# Reading the interface between a minibinder and a capsid protein

The starting design is a helical minibinder of 69 residues with a strongly acidic N-terminus. Its target is a capsid protein of unidentified origin, or possibly one domain of it, and modelling finds no reliable way to seat the design on it. All structures and binding effects described here are computed predictions, not measurements.

Target sequence: MPRRYCRYYTRPRAPRRKYETNRNFIGLLTNASTQTQQQIVAPSPLPGVRKLKHLRLQLALTGAKNETGQAIGDYQLVIPWALVYVPQGESPGLMNLTTVSSPFYQPANQVLASGVYDPSDGGGFGARVPFSKNLNSGDRVFLIATIIPGVGASGVTATLQGMCTYFIAY

Starting binder sequence: HDDDDDEEELYRLMDRFMDAFFAAAQSGSQEAFNRFMENLDEDMMELFREFMRDAEMRQFFLNLMRRRS

Here is the predicted structure of the unmutated complex.
Amino acid sequence: MPRRYCRYYTRPRAPRRKYETNRNFIGLLTNASTQTQQQIVAPSPLPGVRKLKHLRLQLALTGAKNETGQAIGDYQLVIPWALVYVPQGESPGLMNLTTVSSPFYQPANQVLASGVYDPSDGGGFGARVPFSKNLNSGDRVFLIATIIPGVGASGVTATLQGMCTYFIAY
Amino acid sequence: HDDDDDEEELYRLMDRFMDAFFAAAQSGSQEAFNRFMENLDEDMMELFREFMRDAEMRQFFLNLMRRRS
Repeated sequence: MPRRYCRYYTRPRAPRRKYETNRNFIGLLTNASTQTQQQIVAPSPLPGVRKLKHLRLQLALTGAKNETGQAIGDYQLVIPWALVYVPQGESPGLMNLTTVSSPFYQPANQVLASGVYDPSDGGGFGARVPFSKNLNSGDRVFLIATIIPGVGASGVTATLQGMCTYFIAY
Repeated sequence: HDDDDDEEELYRLMDRFMDAFFAAAQSGSQEAFNRFMENLDEDMMELFREFMRDAEMRQFFLNLMRRRS
């Protein structure tokens, strides 16, 4: 059974053992010819079930370059992405942009959130997973992303930065 | 199960902080950063101090502020 967590307060605090607040920095280089992925929630070395809660993703495009390495404007690309629950023994799968509305064909996997990040206004992007997910010890969560370049923009690579935060309850 | 009760305030505090943090970073202006700092309540200021004790978090914050214009 998960245990209750002490309330946050302004005095110096002891470490919060029941709930682990975690953050993972996002650093991806992606292009149209490859899907890039990053493990967000690692498998646990401890046996049992843990509960993933309040998963939040924030992304920002920090750079894009054409095939000769010259910087280009943000309006020349969009970035499909997904947060994927991957049970032990499975892979995050490929983002299938051509055949389904879901980015995945792996029946054991679950898409926790997905979308298309359009950086053309120079802004960042945020998403929240509004539900909890039970994780067995070997289960993982991945961020998957690729790039769709604009018309006439071939050879584009994009650097994404961001942060993913979540709680783990035991 | 009601394992969410005590964490709910922490989640809401973290969510408010992250919204304000990214809004300031996306603006890229010193004025917006100053307003962000001025509008932090006591709890959000403590979270900000906690984040800034971590060297990786400091660098992440600086990268967002400096690369957005």

Each variant is built on the baseline, meaning the best design so far, and compared with it. Replacements are always in the binder, and target residues are identified as such.

## Side chains along helices 1, 3 and 4

The first variant puts serine in place of Glu42 and methionine in place of Asp43, removing two helix 3 acids whose partners are unknown. It seems from the prediction that this variant binds less strongly than the baseline. Its placement is also uncertain, so no contact explains the loss, and it is set aside.

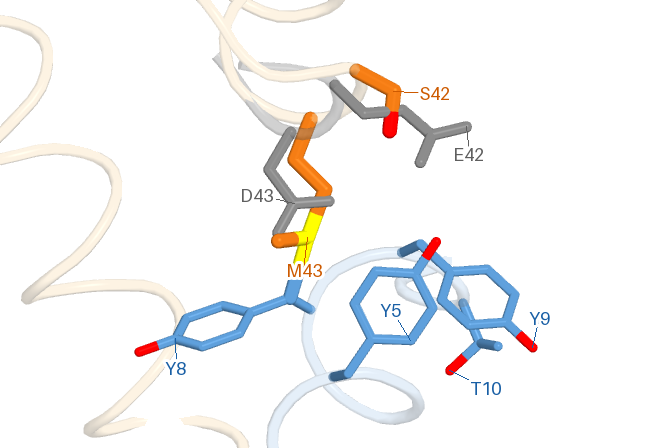
Serine in place of Glu42 and methionine in place of Asp43, with old side chains gray, new ones orange, and target Tyr5, Tyr8, Tyr9 and Thr10 blue. Each close-up shows one of several predicted models, with close polar atoms joined by dashes; only those that persist from model to model count as bonds in the text.

In helix 1, Glu7 likewise has no assignable contacts. Phenylalanine in place of Glu7 appears inconsequential for predicted binding. Trading this charge for an aromatic ring does not settle the binder onto the target, and the glutamate stays.

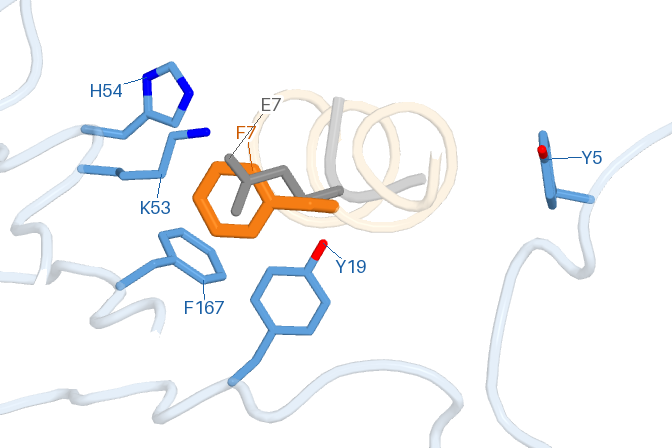
Phenylalanine in place of Glu7, with target Tyr5, Tyr19, Lys53, His54 and Phe167.

If you put alanine in place of Asp6 in helix 1 and glutamate in place of Arg67 in helix 4, predicted binding goes down. One charge is removed and another reversed, but neither old nor new side chains can be placed on the target with confidence. The pair is dropped.

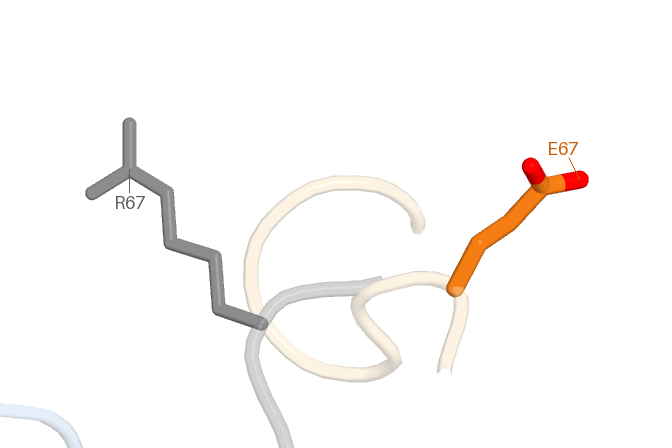
Glutamate in place of Arg67, with the old binder laid onto the new pose and no target residue near enough to draw.

Two changes are made to helix 3: glutamine in place of Asp43 and phenylalanine in place of Leu47. The predicted outcome for binding is essentially no change. With a neutral amide and a larger hydrophobic group, the docking remains as unclear as before, and the baseline stands.

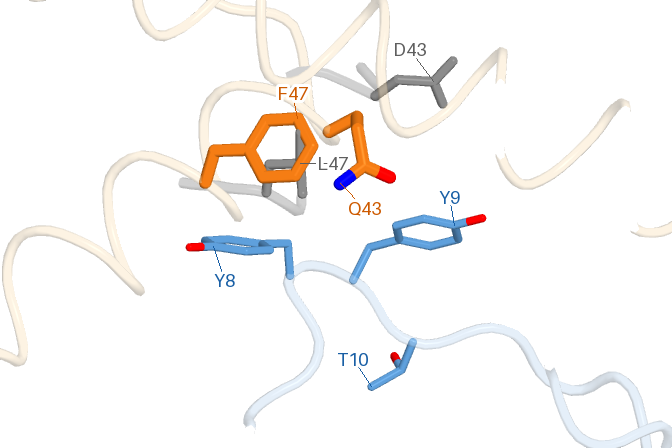
Glutamine in place of Asp43 and phenylalanine in place of Leu47, with target Tyr8, Tyr9 and Thr10.

Next comes glutamine in place of Leu13, a helix 1 residue without an established partner. This variant is predicted to bind less strongly than the baseline and is discarded. A polar group might disturb packing between the binder's own helices, though there are no dependable target contacts to offer an explanation.

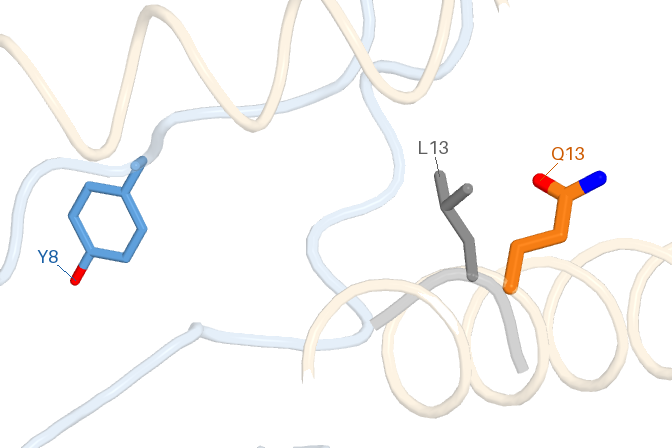
Glutamine in place of Leu13, with target Tyr8.

Lysine in place of Met18 in helix 1 comes together with tyrosine in place of Asp43 in helix 3. In the baseline, this pair seems unfavorable to computed binding. Both replacements make the binder less negative, which may suit an arginine-rich target poorly, but the contacts are unresolved before and after. Neither is kept.

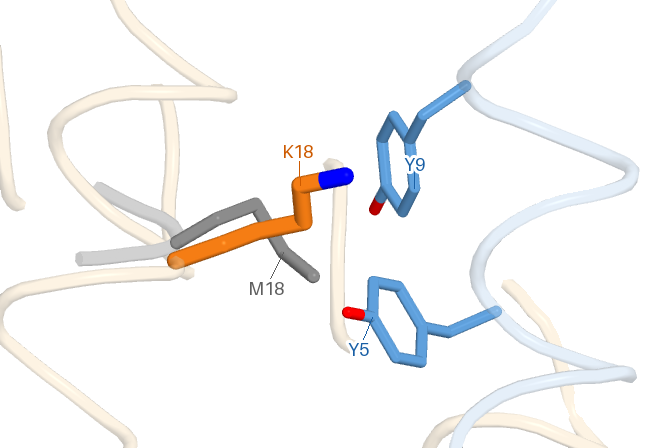
Lysine in place of Met18, with the old binder laid onto the new pose beside target Tyr5 and Tyr9.

If you put leucine in place of Met57, exchanging a flexible helix 4 side chain for a branched one, expected binding falls. Shape may matter here as well as hydrophobicity, although neither complex is defined well enough to show how. Methionine remains.

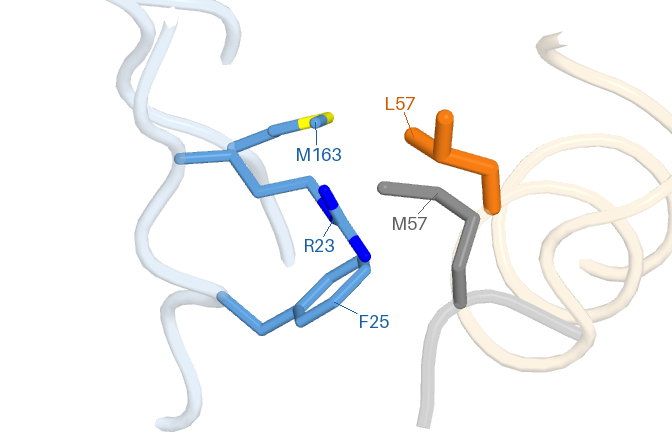
Leucine in place of Met57, with target Arg23, Phe25 and Met163.

Two acids with undetermined contacts now become aromatic: tryptophan in place of Asp2 in helix 1 and phenylalanine in place of Glu46 in helix 3. The modelled outcome is a decline in binding. The added hydrophobic surface yields no definite interface, and both acids are retained.

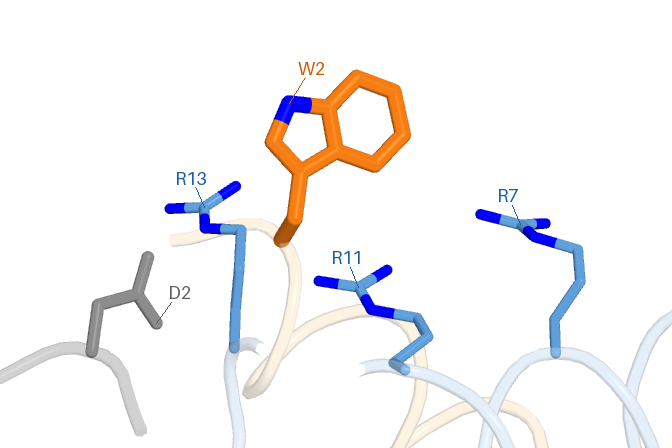
Tryptophan in place of Asp2, with the old binder laid onto the new pose beside target Arg7, Arg11 and Arg13.

One position further along helix 1, a variant carries phenylalanine in place of Asp3. It seems to bind less strongly than the baseline in the prediction. Lost attraction to the basic target is a possible reason, but neither side chain has a trustworthy location on it. The aspartate stays.

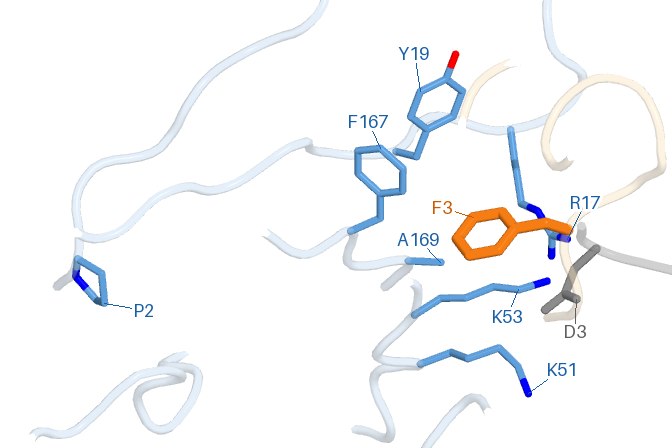
Phenylalanine in place of Asp3, with target residues including Arg17, Tyr19, Lys51, Lys53 and Phe167.

Serine in place of Asp19 removes a helix 1 charge, while lysine in place of Arg67 preserves one in helix 4. Together they appear unfavorable to predicted binding. With the binder's position uncertain in both designs, the loss cannot be traced to a contact, and the starting design remains the baseline.

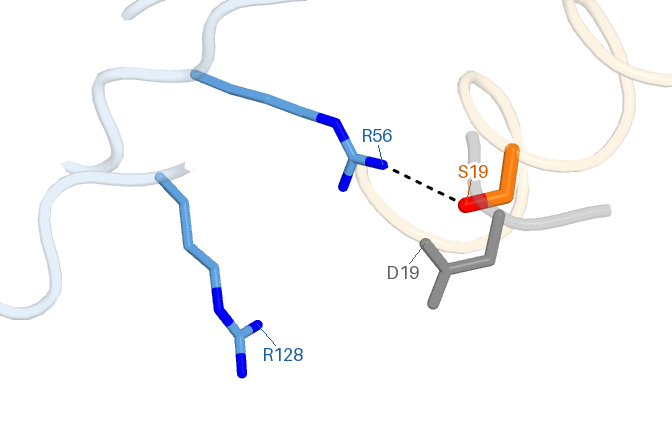
Serine in place of Asp19, with target Arg56 and Arg128.

If you put glutamine in place of Glu7 in helix 1 and histidine in place of Phe60 in helix 4, computed binding goes down. The lost charge, the more polar ring or both could be responsible. No reliable contacts distinguish these possibilities, and the variant is left behind.

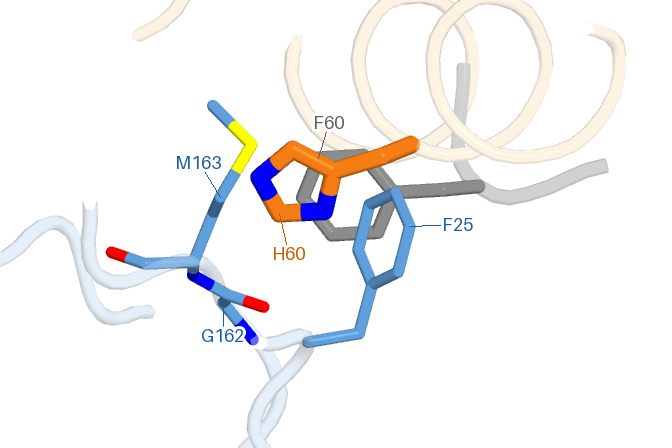
Histidine in place of Phe60, with target Phe25, Gly162 and Met163.

Two changes are made to helix 4 residues with undetermined contacts: methionine in place of Phe60 and tyrosine in place of Arg67. The predicted outcome for binding is a large improvement, and both enter the baseline.

The binder now has a well-defined position against the target's strands. Met60 rests on target Phe25, Gln161 and Gly162, and Tyr67 lies along target Leu61, Thr62 and Gly63. Glycine leaves the backbone of a strand exposed, so a pliable methionine and a flat tyrosine ring may fit these shallow patches well. The earlier histidine at 60 and glutamate or lysine at 67 would be less suited to such packing, though each came with another replacement. Here too, neither change can take the credit alone.

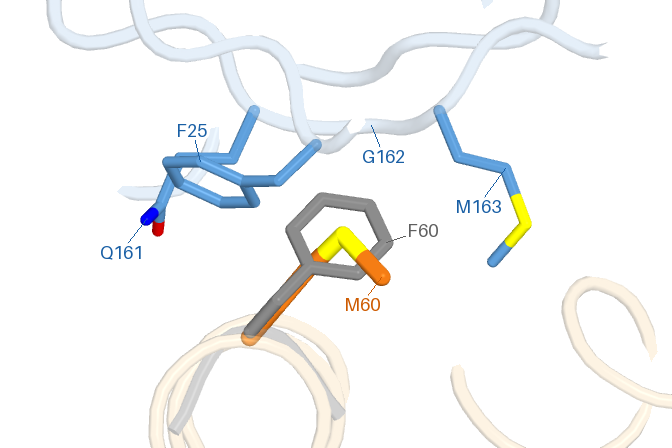
Methionine in place of Phe60, with the old binder laid onto the new pose beside target Phe25, Gln161, Gly162 and Met163.

## Helix 3 and its surroundings

Binder Phe51 touches target Arg23 and Met163. With valine in place of Phe51, the variant seems to bind far more strongly than the baseline in the prediction, and it becomes the new baseline.

Val51 keeps only the contact with target Arg23, but interactions appear elsewhere. Binder Asp15 gains a backbone hydrogen bond to target Arg56, binder Met18 reaches target Leu57, and binder Met57 meets target Asn24. A reasonable inference is that the bulky ring keeps neighboring helices from settling against the sheet. A replacement that loses a local contact can still benefit the interface as a whole.

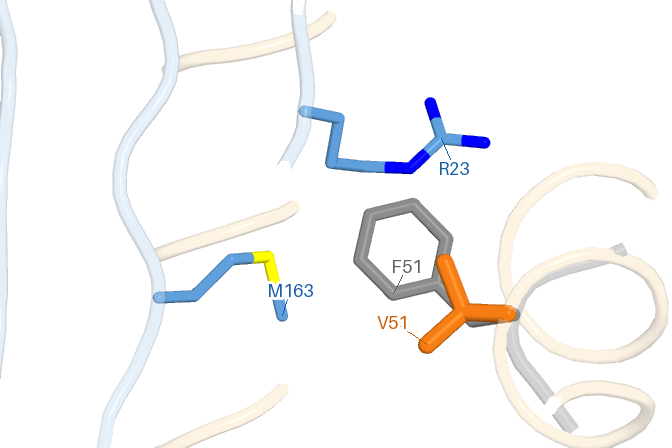
Valine in place of Phe51, with target Arg23 and Met163.

Binder Asp43 and Glu46 make no persistent contact with the target. Asparagine in place of Asp43 and glutamine in place of Glu46 seem inconsequential for modelled binding. The amides find no lasting partners either, which probably explains why removing these charges matters so little. The baseline keeps its acids.

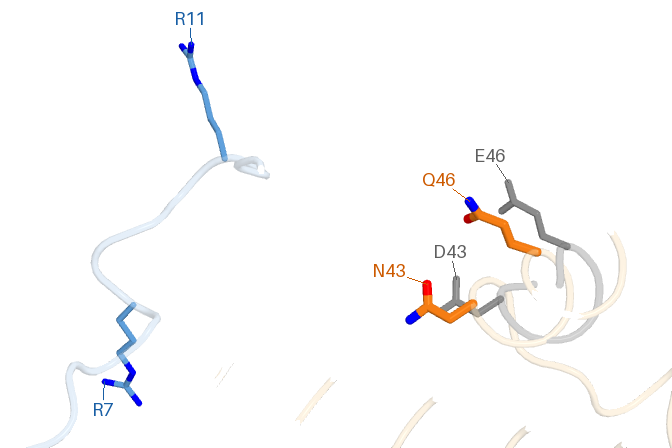
Asparagine in place of Asp43 and glutamine in place of Glu46, with target Arg7 and Arg11.

Binder Arg53 also lacks a regular partner on the target. If you put isoleucine in place of Arg53, predicted binding stays put. Isoleucine engages the target no more consistently, so its hydrophobic surface presumably has nothing there to bury against. It is not carried forward.

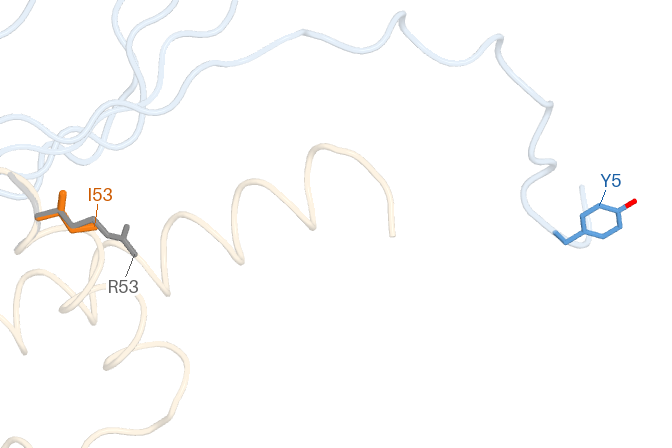
Isoleucine in place of Arg53, with target Tyr5.

## The target's sheet and glycine-rich loop

In helix 1, Met18 lies across target Arg56, Leu57, Gln58, Met163, Cys164 and Thr165, while Gln26 only grazes target Ala60 and Gly123. Two changes are made: aspartate in place of Met18 and leucine in place of Gln26. The computed outcome is an improvement in binding, and both join the baseline.

Asp18 forms a salt bridge with target Arg23 and a hydrogen bond to target Thr165, and still touches target Met163. Leu26 sits against target Gly123. Binder Phe22 and Leu64 gain contact with target Ala60, and binder Arg68 hydrogen-bonds to the backbone of target Leu61. In exchange, binder Met14, Phe17 and Phe22 lose their contacts with target Thr165, Met163 and Gly162, respectively.

A carboxylate with both a positive partner and a hydrogen-bond donor may repay the lost packing. That would fit the earlier predicted decline with lysine at 18, although that variant has another replacement and a different baseline. Leucine's firmer contact with the loop may contribute too, and the effects cannot be separated.

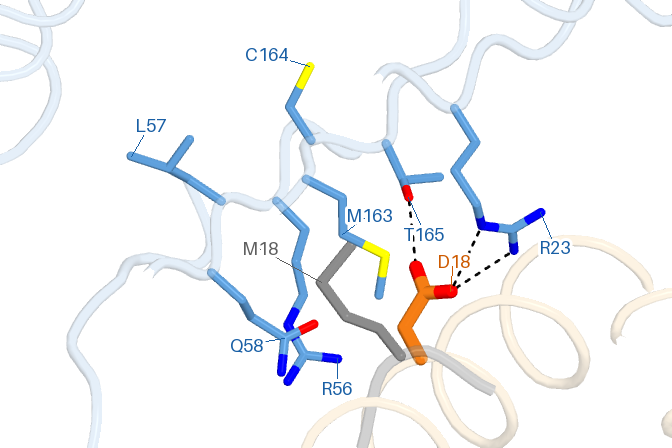
Aspartate in place of Met18, with target Arg23, Arg56, Leu57, Gln58, Met163, Cys164 and Thr165.

Binder Leu26 touches target Gly123, whereas Glu50 in helix 3 has no stable target contact. A variant with phenylalanine in place of Leu26 and leucine in place of Glu50 is predicted to bind less strongly than the baseline, and is not kept.

Phe26 spreads over target Leu59, Ala60, Gly123 and Gly124. Binder Asp43 gains a salt bridge to target Arg4, binder Met57 contacts target Asn24, and binder Arg68 hydrogen-bonds to the backbone of target Pro119. However, binder Leu10 leaves target Tyr19, and binder Asp18 and Phe21 both leave target Met163. The larger ring may shift helix 1 away from its seat, though the replacement at 50 could also be responsible.

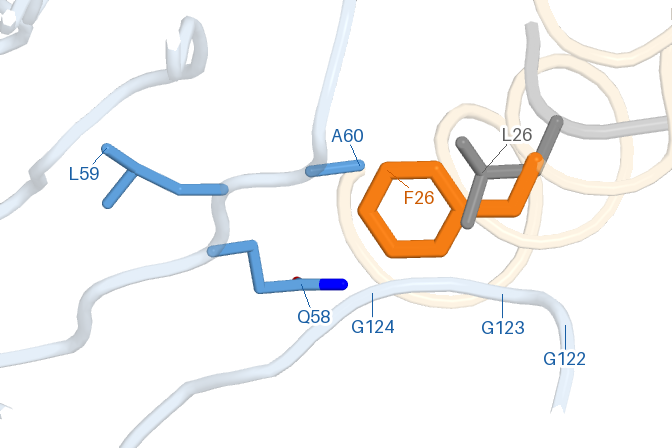
Phenylalanine in place of Leu26, with target Gln58, Leu59, Ala60, Gly122, Gly123 and Gly124.

## The whole interface

The best design overall carries aspartate in place of Met18, leucine in place of Gln26, valine in place of Phe51, methionine in place of Phe60 and tyrosine in place of Arg67. It is predicted to bind far better than the start, with a confidently modelled interface.

Final binder sequence: HDDDDDEEELYRLMDRFDDAFFAAALSGSQEAFNRFMENLDEDMMELFREVMRDAEMRQMFLNLMRYRS

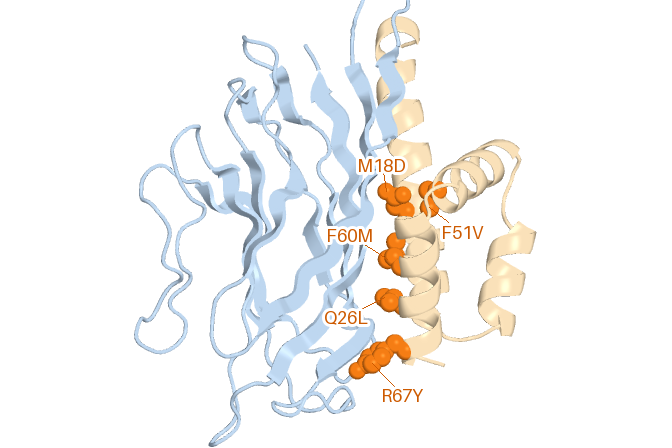
The final complex, with the target pale blue, the binder pale orange and side chains that differ from the start as orange spheres.

The predictions favor a binder that lays helices 1 and 4 across the target's sheet and meets its basic residues with acids. In helix 1, Asp4 pairs with target Arg17, Asp6 with target Arg11, and Glu7 with target Arg17 and Lys53. Binder Asp15 and Asp19 engage target Arg56 and Arg128, while binder Asp18 engages target Arg23.

Among these charges, the favored design supplies hydrophobic and aromatic side chains. Binder Leu10, Tyr11 and Met14 gather around target Phe167, and binder Phe21, Met57 and Met60 cover target Met163, with both methionines also on target Phe25. Binder Phe22, Leu64 and Tyr67 follow the target strand from Gln58 to Gly63, beside Leu26 on the glycine-rich loop and Arg68, which hydrogen-bonds to target backbone.

The predictions prefer small valine to phenylalanine at binder position 51, and methionine to leucine at 57. They caution against glutamine at 13, phenylalanine at 3 and, less certainly, a large ring at 26. They offer little reward for changing helix 3 residues that do not reach the target, and favor side chains sized to let both contacting helices sit on the sheet together.